Nanobody replacements at the surface of ribosomal protein bS6

The site on small ribosomal subunit protein bS6 from Ignavibacteria posed a problem of mixed chemistry. Its strands, loops and adjoining helix offered nonpolar side chains interspersed with acids and bases, so a binder had to cover greasy surface without stranding the charges beside it.

Target sequence: MKAGVYESAILINAALEDNQIENVINRVKEFITTNGGQIRDFENWGRKRLAYPVEKSKIGYYTIFRFDAPGSIISKLERFYNLDEHILRYLTIKLSKEALEQIEKNKSQSVSIKEDSIPEAEVNLQVEEDEEENEDNDKN

Starting nanobody (VHH) sequence: QLQLVESGGGLVQAGGSLRLSCTASGSTYLMGWFRQGPGKEREFVAYIRTYYGATYYADSVKGRFTISRDNAKNTLYLQMNSLKSEDTAVYYCAAIALDPDLSLVWGKGTRVTVSS

All structures and binding effects here were computed, and none was checked by experiment. Numbering is sequential along each chain and follows no antibody scheme.

In the starting model, binder L30, F34, L104 and W106 lay along the target helix, while binder residues 98 to 102 reached over the strands and a neighboring loop. Binder R49 paired with target E7 and E43, and binder D101 with target R89. Both chains began with a tyrosine at position 52. A script chose the replacements, making each mutant from the running best.

1. Y52R made a far poorer predicted binder than the starting design. Binder Y52 had rested against target R66, and the mutant had no reliable placement. A new positive charge beside that arginine may have been unwelcome in this arrangement, although there were no dependable contacts to confirm it. The start remained the running best.

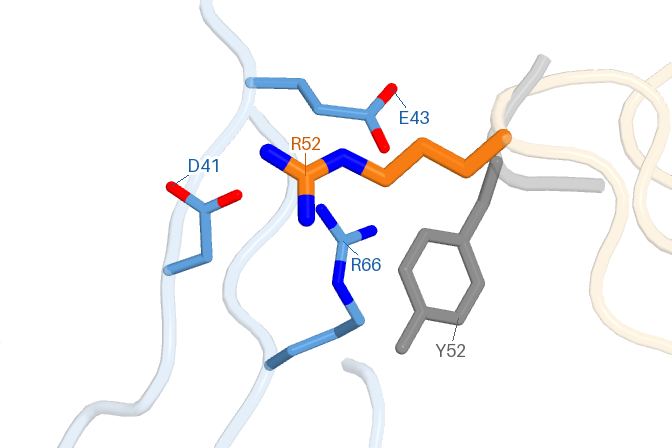
Y52R laid onto the earlier pose, with the old side chain gray, the new one orange and target D41, E43 and R66 blue. Each close-up shows one of several predicted models, with close polar atoms joined by dashes; only those that persist from model to model count as bonds in the text.

2. Y47K/Y52S/D101E was strongly disfavored by the calculation. Binder Y47 had hydrogen-bonded to the backbone of target S96, binder Y52 had met target R66, and binder D101 had held target Y52 and R89. Glutamate kept the charge but lengthened its reach, and two aromatic rings were lost at once. No definite pose emerged, and the mutant was dropped.

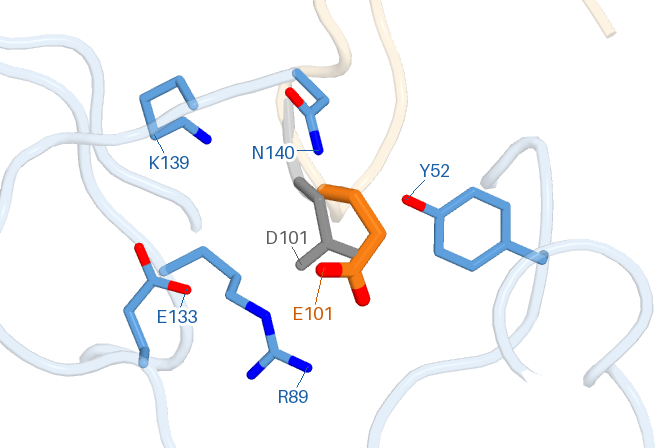
D101E on the earlier pose, with target residues including Y52 and R89.

3. With Y29A/Y56G/S103M, the modelled interaction got much weaker. Binder Y29 had hydrogen-bonded to target E7 and touched target A9, binder Y56 had covered target L95, and binder S103 had only grazed target Y52. Stripping away two contacting rings was a plausible cause, but the mutant could not be placed with any certainty.

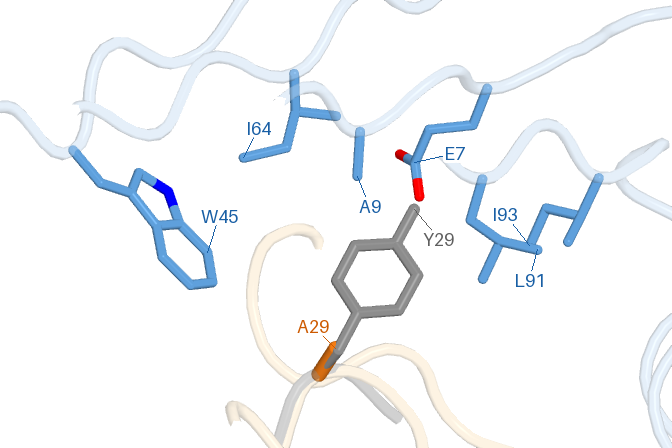
Y29A on the earlier pose, among target E7, A9, W45, I64, L91 and I93.

4. L104Y underperformed the running best in silico. Binder L104 had lain against E104 and K107 of the target helix, whose side chains offer nonpolar stems below their charged tips. The tyrosine mutant had no settled binding mode, so its contacts could not explain the loss. The starting design stayed in place.

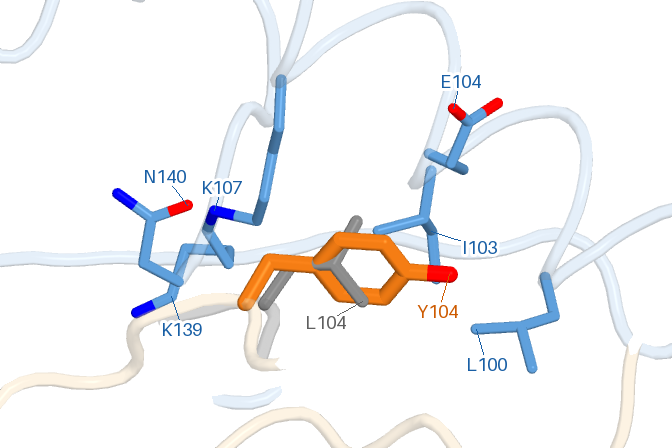
L104Y on the earlier pose, with target residues including L100, I103, E104 and K107.

5. R49M/I96L/L102H was expected to be a much weaker binder. Methionine could not reproduce the salt bridges from binder R49 to target E7 and E43, and histidine put a polar ring where binder L102 had met target L91. Binder I96 had made only glancing contact. Either chemical loss could have mattered, but the pose was unresolved and the effects inseparable.

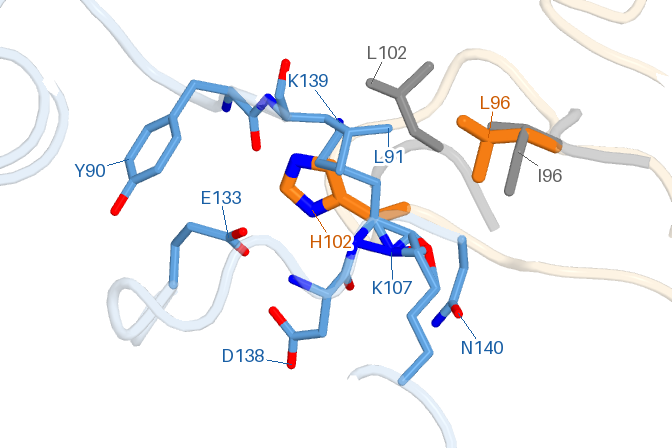
L102H and I96L on the earlier pose, with target residues including Y90, L91 and K107.

6. Y47W/L102W/L104Y was a better predicted binder and became the running best. Binder L102 had touched target L91 and made a backbone hydrogen bond to target K107; the tryptophan spread across target A9, Y62, Y90 and L91. The pose shifted, leaving binder W47 and Y104 without consistent partners. Binder Y29 traded target A9 for L91, and binder Y52 left target R66. A broad indole seemed well suited to this nonpolar patch of sheet, although the gain belonged to the three replacements together.

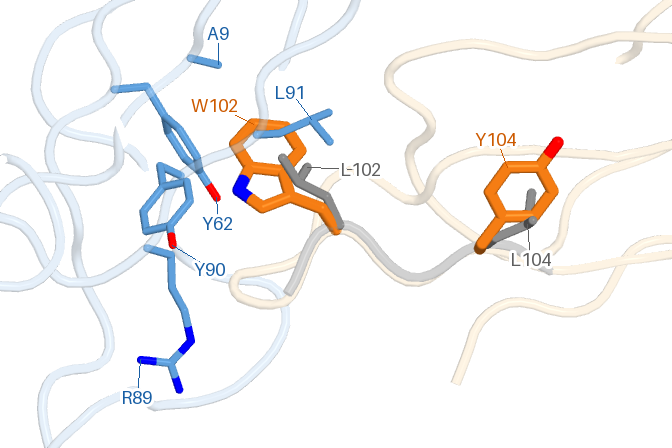
L102W and L104Y, with the old binder laid onto the new pose beside target A9, Y62, R89, Y90 and L91.

7. Y52R, made on this new background, was strongly favored by the calculation and was carried forward. Binder Y52 had by then been contacting target E43, N106, K107 and E115. The arginine instead formed salt bridges with target D41 and E43, despite lying near the like charge of target R66. The pose shifted again, bringing binder L30 and F34 back against the target helix, where binder W47 and Y104 also found partners. Since the same replacement had fared badly in the first mutant, its value apparently depended on the changes made in between.

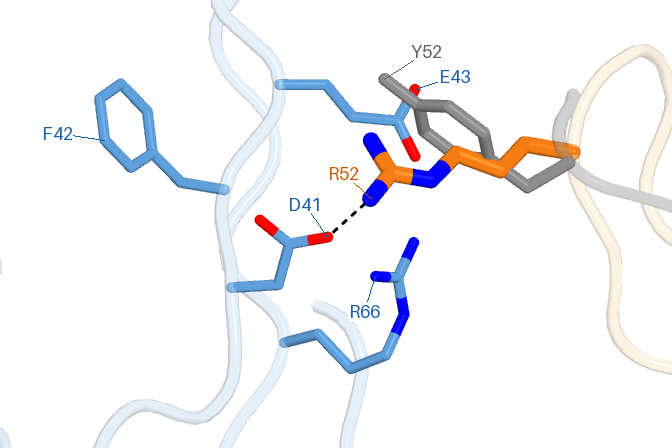
Y52R, with the old binder laid onto the new pose near target D41, F42, E43 and R66.

8. Y104W made the modelled interaction far weaker. In the running best, binder Y104 had lain against target L100, I103, E104 and K107 and hydrogen-bonded to the backbone of that leucine. Tryptophan kept no stable contact. As the pose moved, binder R42 and W106 lost their polar links to target E104, suggesting that the larger ring, with no hydroxyl, fitted the helix poorly. Tyrosine was retained.

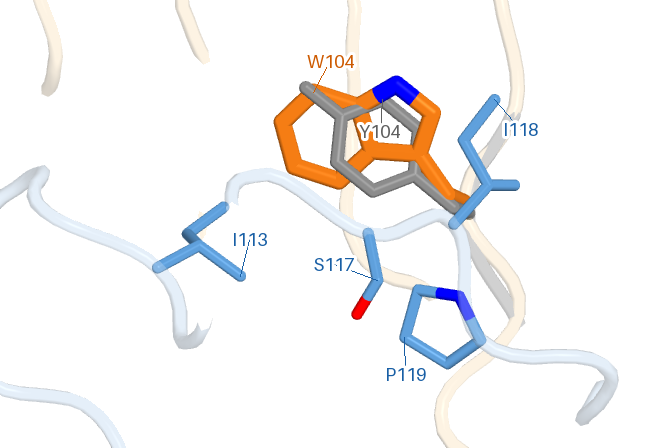
Y104W, with the old binder laid onto the new pose and target I113, S117, I118 and P119 drawn.

9. W47Y/R49H/D101S underperformed by a wide margin in silico. Binder W47 had covered target L95, A99 and L100, binder R49 had paired with target E7 and E43, and binder D101 with target R89. The mutant found no convincing orientation. Serine and a largely neutral histidine would be poor salt-bridge partners, which may explain the result, though the smaller ring at binder position 47 could also have contributed.

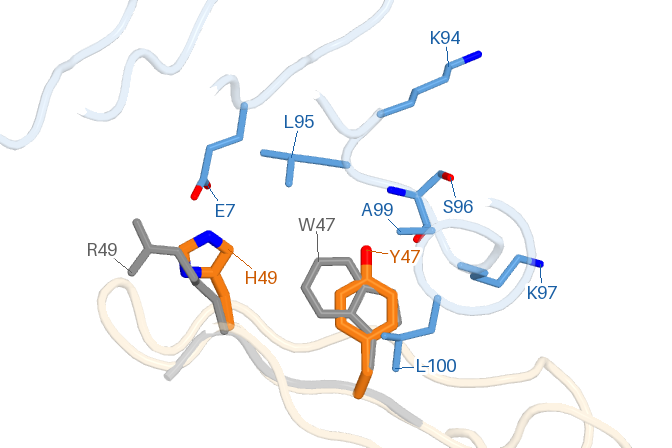
W47Y and R49H on the earlier pose, with target residues including E7, L95, A99 and L100.

10. D101P gave a far poorer predicted binder. Binder D101 had made backbone hydrogen bonds to target Y52 and K107, a further hydrogen bond to that tyrosine, and the salt bridge to target R89. Proline has neither a carboxylate nor a backbone amide hydrogen, and it restricts loop geometry. The mutant's placement was uncertain, but this single replacement pointed to an important position.

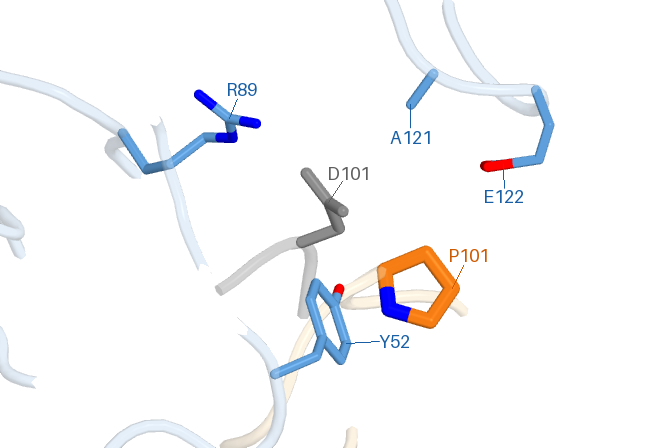
D101P on the earlier pose, with target Y52, R89, A121 and E122.

11. For Y29W/R52K/W102L, much weaker binding was predicted. The replacements removed the tyrosine that hydrogen-bonded to target E7, exchanged the arginine bridging target D41 and E43, and shrank the side chain covering target A9, Y62, Y90 and L91. Lysine keeps the charge but lacks arginine's broad hydrogen-bonding group. Without a trustworthy pose, these remained candidate explanations.

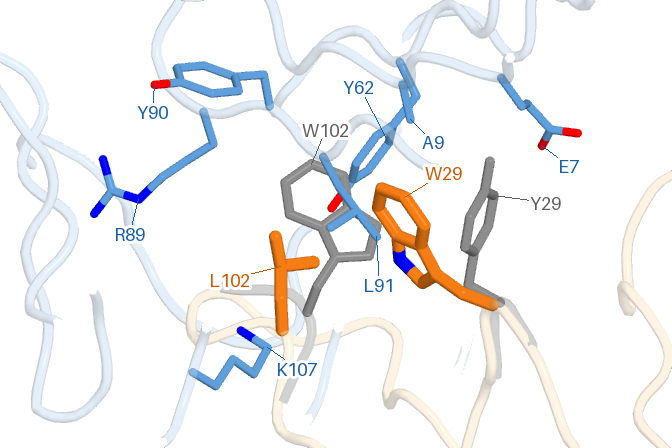
Y29W and W102L on the earlier pose, with target residues including E7, A9, Y62 and L91.

12. I96L/D99F/D101T was heavily disfavored by the calculation. Binder I96 had nestled against target L100 and I103, while binder D99 and D101 had both hydrogen-bonded to target Y52. No clear binding mode remained. Removing both carboxylates probably disrupted the polar network around target Y52 and R89, though the altered branching at binder position 96 was not tested alone.

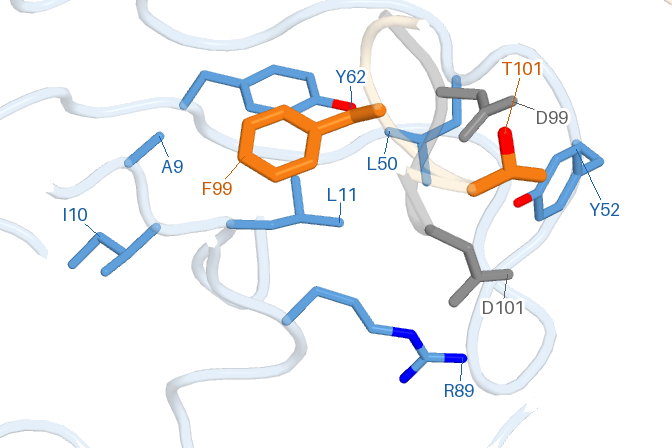
D99F and D101T on the earlier pose, with target residues including L11, L50, Y52, Y62 and R89.

13. Y56I was expected to be a far weaker binder than the running best. Binder Y56 had stretched along target L95, S96 and K97, the loop leading into the helix. The mutant could not be positioned reliably. A shorter, branched side chain presumably could not cover that stretch as the flat ring had.

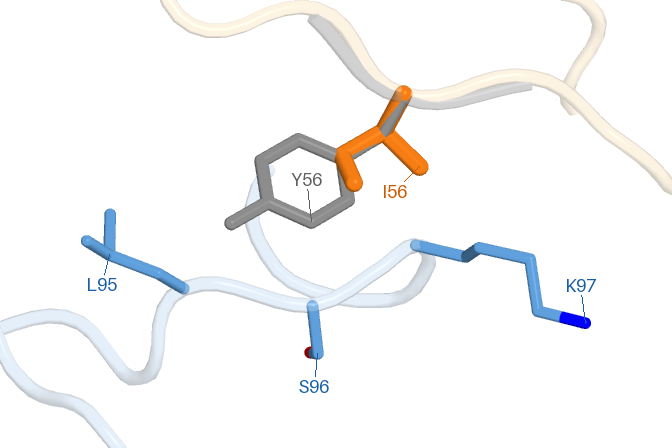
Y56I on the earlier pose, beside target L95, S96 and K97.

14. With R49H/L98S/P100Y, the modelled interaction weakened sharply. Besides the salt bridges of binder R49, this put two nonpolar contacts at risk: binder L98 against target W45 and Y62, and binder P100 among target L11, L50, Y52 and V54. Serine offers little nonpolar surface, and tyrosine may have been too bulky for the proline's place. The pose was undetermined, and no one replacement could be blamed.

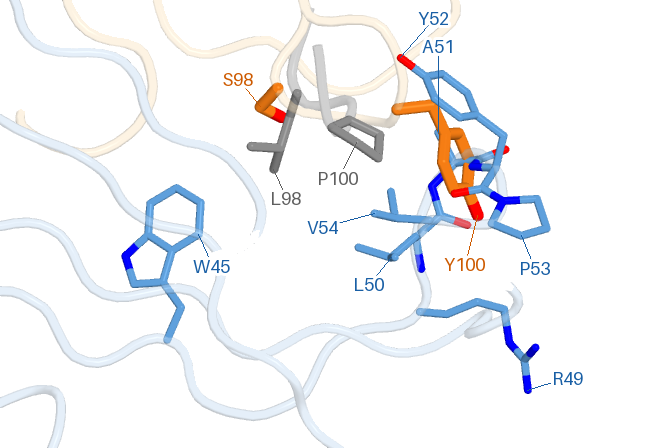
P100Y and L98S on the earlier pose, with target residues including W45, L50, Y52 and V54.

15. R52N greatly underperformed the running best in silico. Where binder R52 had formed salt bridges with target D41 and E43, asparagine managed only a hydrogen bond to target E43, and the nanobody adopted a different pose. A short neutral amide seemingly lacked the reach and charge that suited this acidic patch on this background.

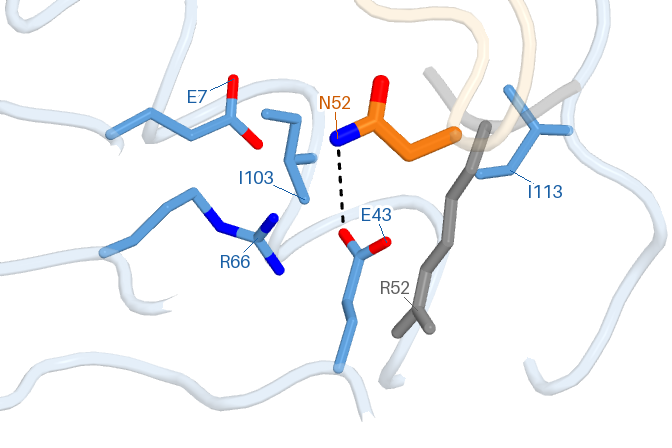
R52N, with the old binder laid onto the new pose and target residues including E7, E43 and R66.

16. M31V/D99V/W102L produced a much poorer predicted binder. Binder M31 had only brushed target L100, whereas binder D99 had hydrogen-bonded to target Y52 and binder W102 had covered the sheet around target L91. Losing the hydrogen bond and the indole looked the likelier cause, but the model gave no firm placement and the replacements were not separated.

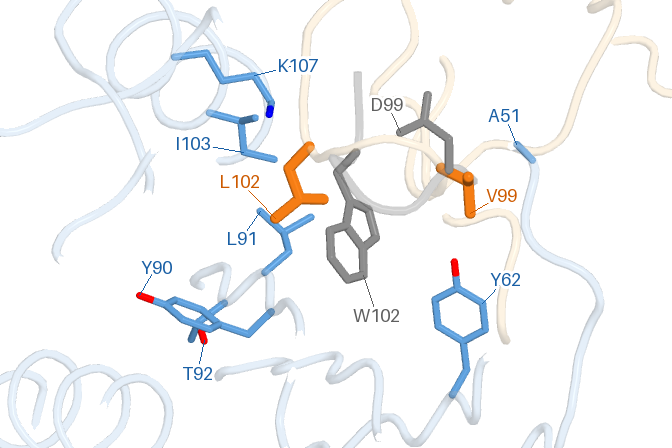
W102L and D99V on the earlier pose, with target residues including Y62, Y90, L91 and K107.

17. W47Y/P100G/W102L was disfavored by the calculation, and by a large margin. Both tryptophans reverted to their smaller starting residues, while glycine removed the proline ring that had sat among target L11, L50, Y52 and V54. Less nonpolar coverage and a more flexible loop may both have counted, although no dependable pose was available to show it. The running best was unchanged.

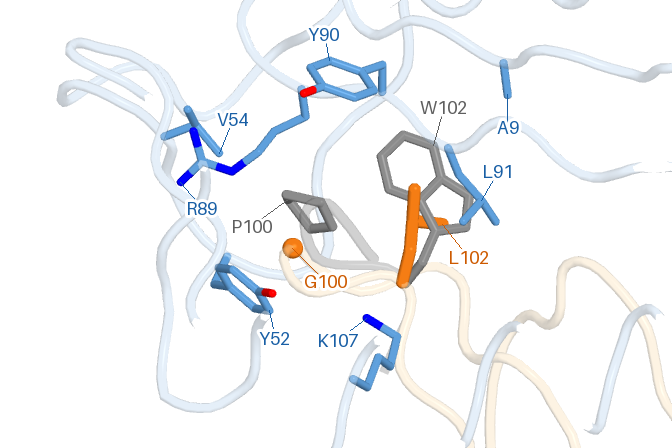
W102L and P100G on the earlier pose, with target residues including A9, Y52, V54, Y90 and L91.

The best design overall was the seventh mutant, carrying Y47W/Y52R/L102W/L104Y. It was a far better predicted binder than the start, and its interface was modelled with confidence.

Final sequence: QLQLVESGGGLVQAGGSLRLSCTASGSTYLMGWFRQGPGKEREFVAWIRTYRGATYYADSVKGRFTISRDNAKNTLYLQMNSLKSEDTAVYYCAAIALDPDWSYVWGKGTRVTVSS

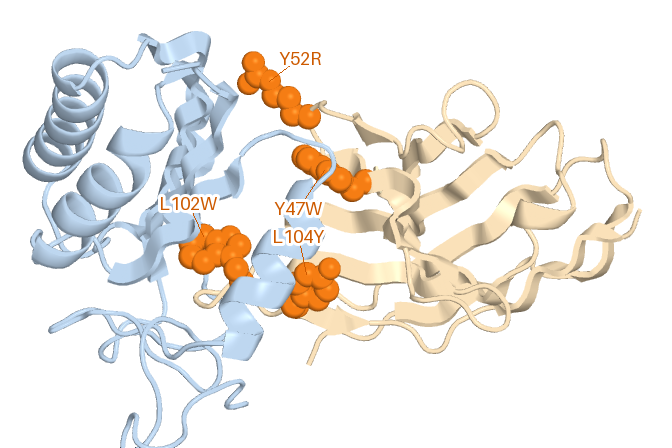
The whole final complex, with the target pale blue, the binder pale orange and the side chains that differ from the start as orange spheres.

The predictions favored a binder that matched each part of this mixed surface in kind. Over the target's strands and nearby loop, that meant tryptophan at binder position 102, accompanied by nonpolar L98 and P100, although these positions were varied only in combination. Along the target helix and its approach, it meant aromatic rings at binder positions 47, 56 and 104. Single replacements supported tyrosine over isoleucine at 56 and over tryptophan at 104.

For the polar surface, the calculation favored binder R49 and R52 facing target E7, D41 and E43, with binder Y29 adding a hydrogen bond to target E7. Binder D99 and D101 engaged target Y52, and binder D101 also paired with target R89. Of these binder residues, R52 and D101 had the most direct support.

The predictions argued against neutralizing those charges, trimming the contacting rings or putting proline at binder position 101. They also cautioned against judging a replacement on one background: Y52R and L104Y were each disfavored alone on the starting nanobody, yet both belonged to the best predicted binder.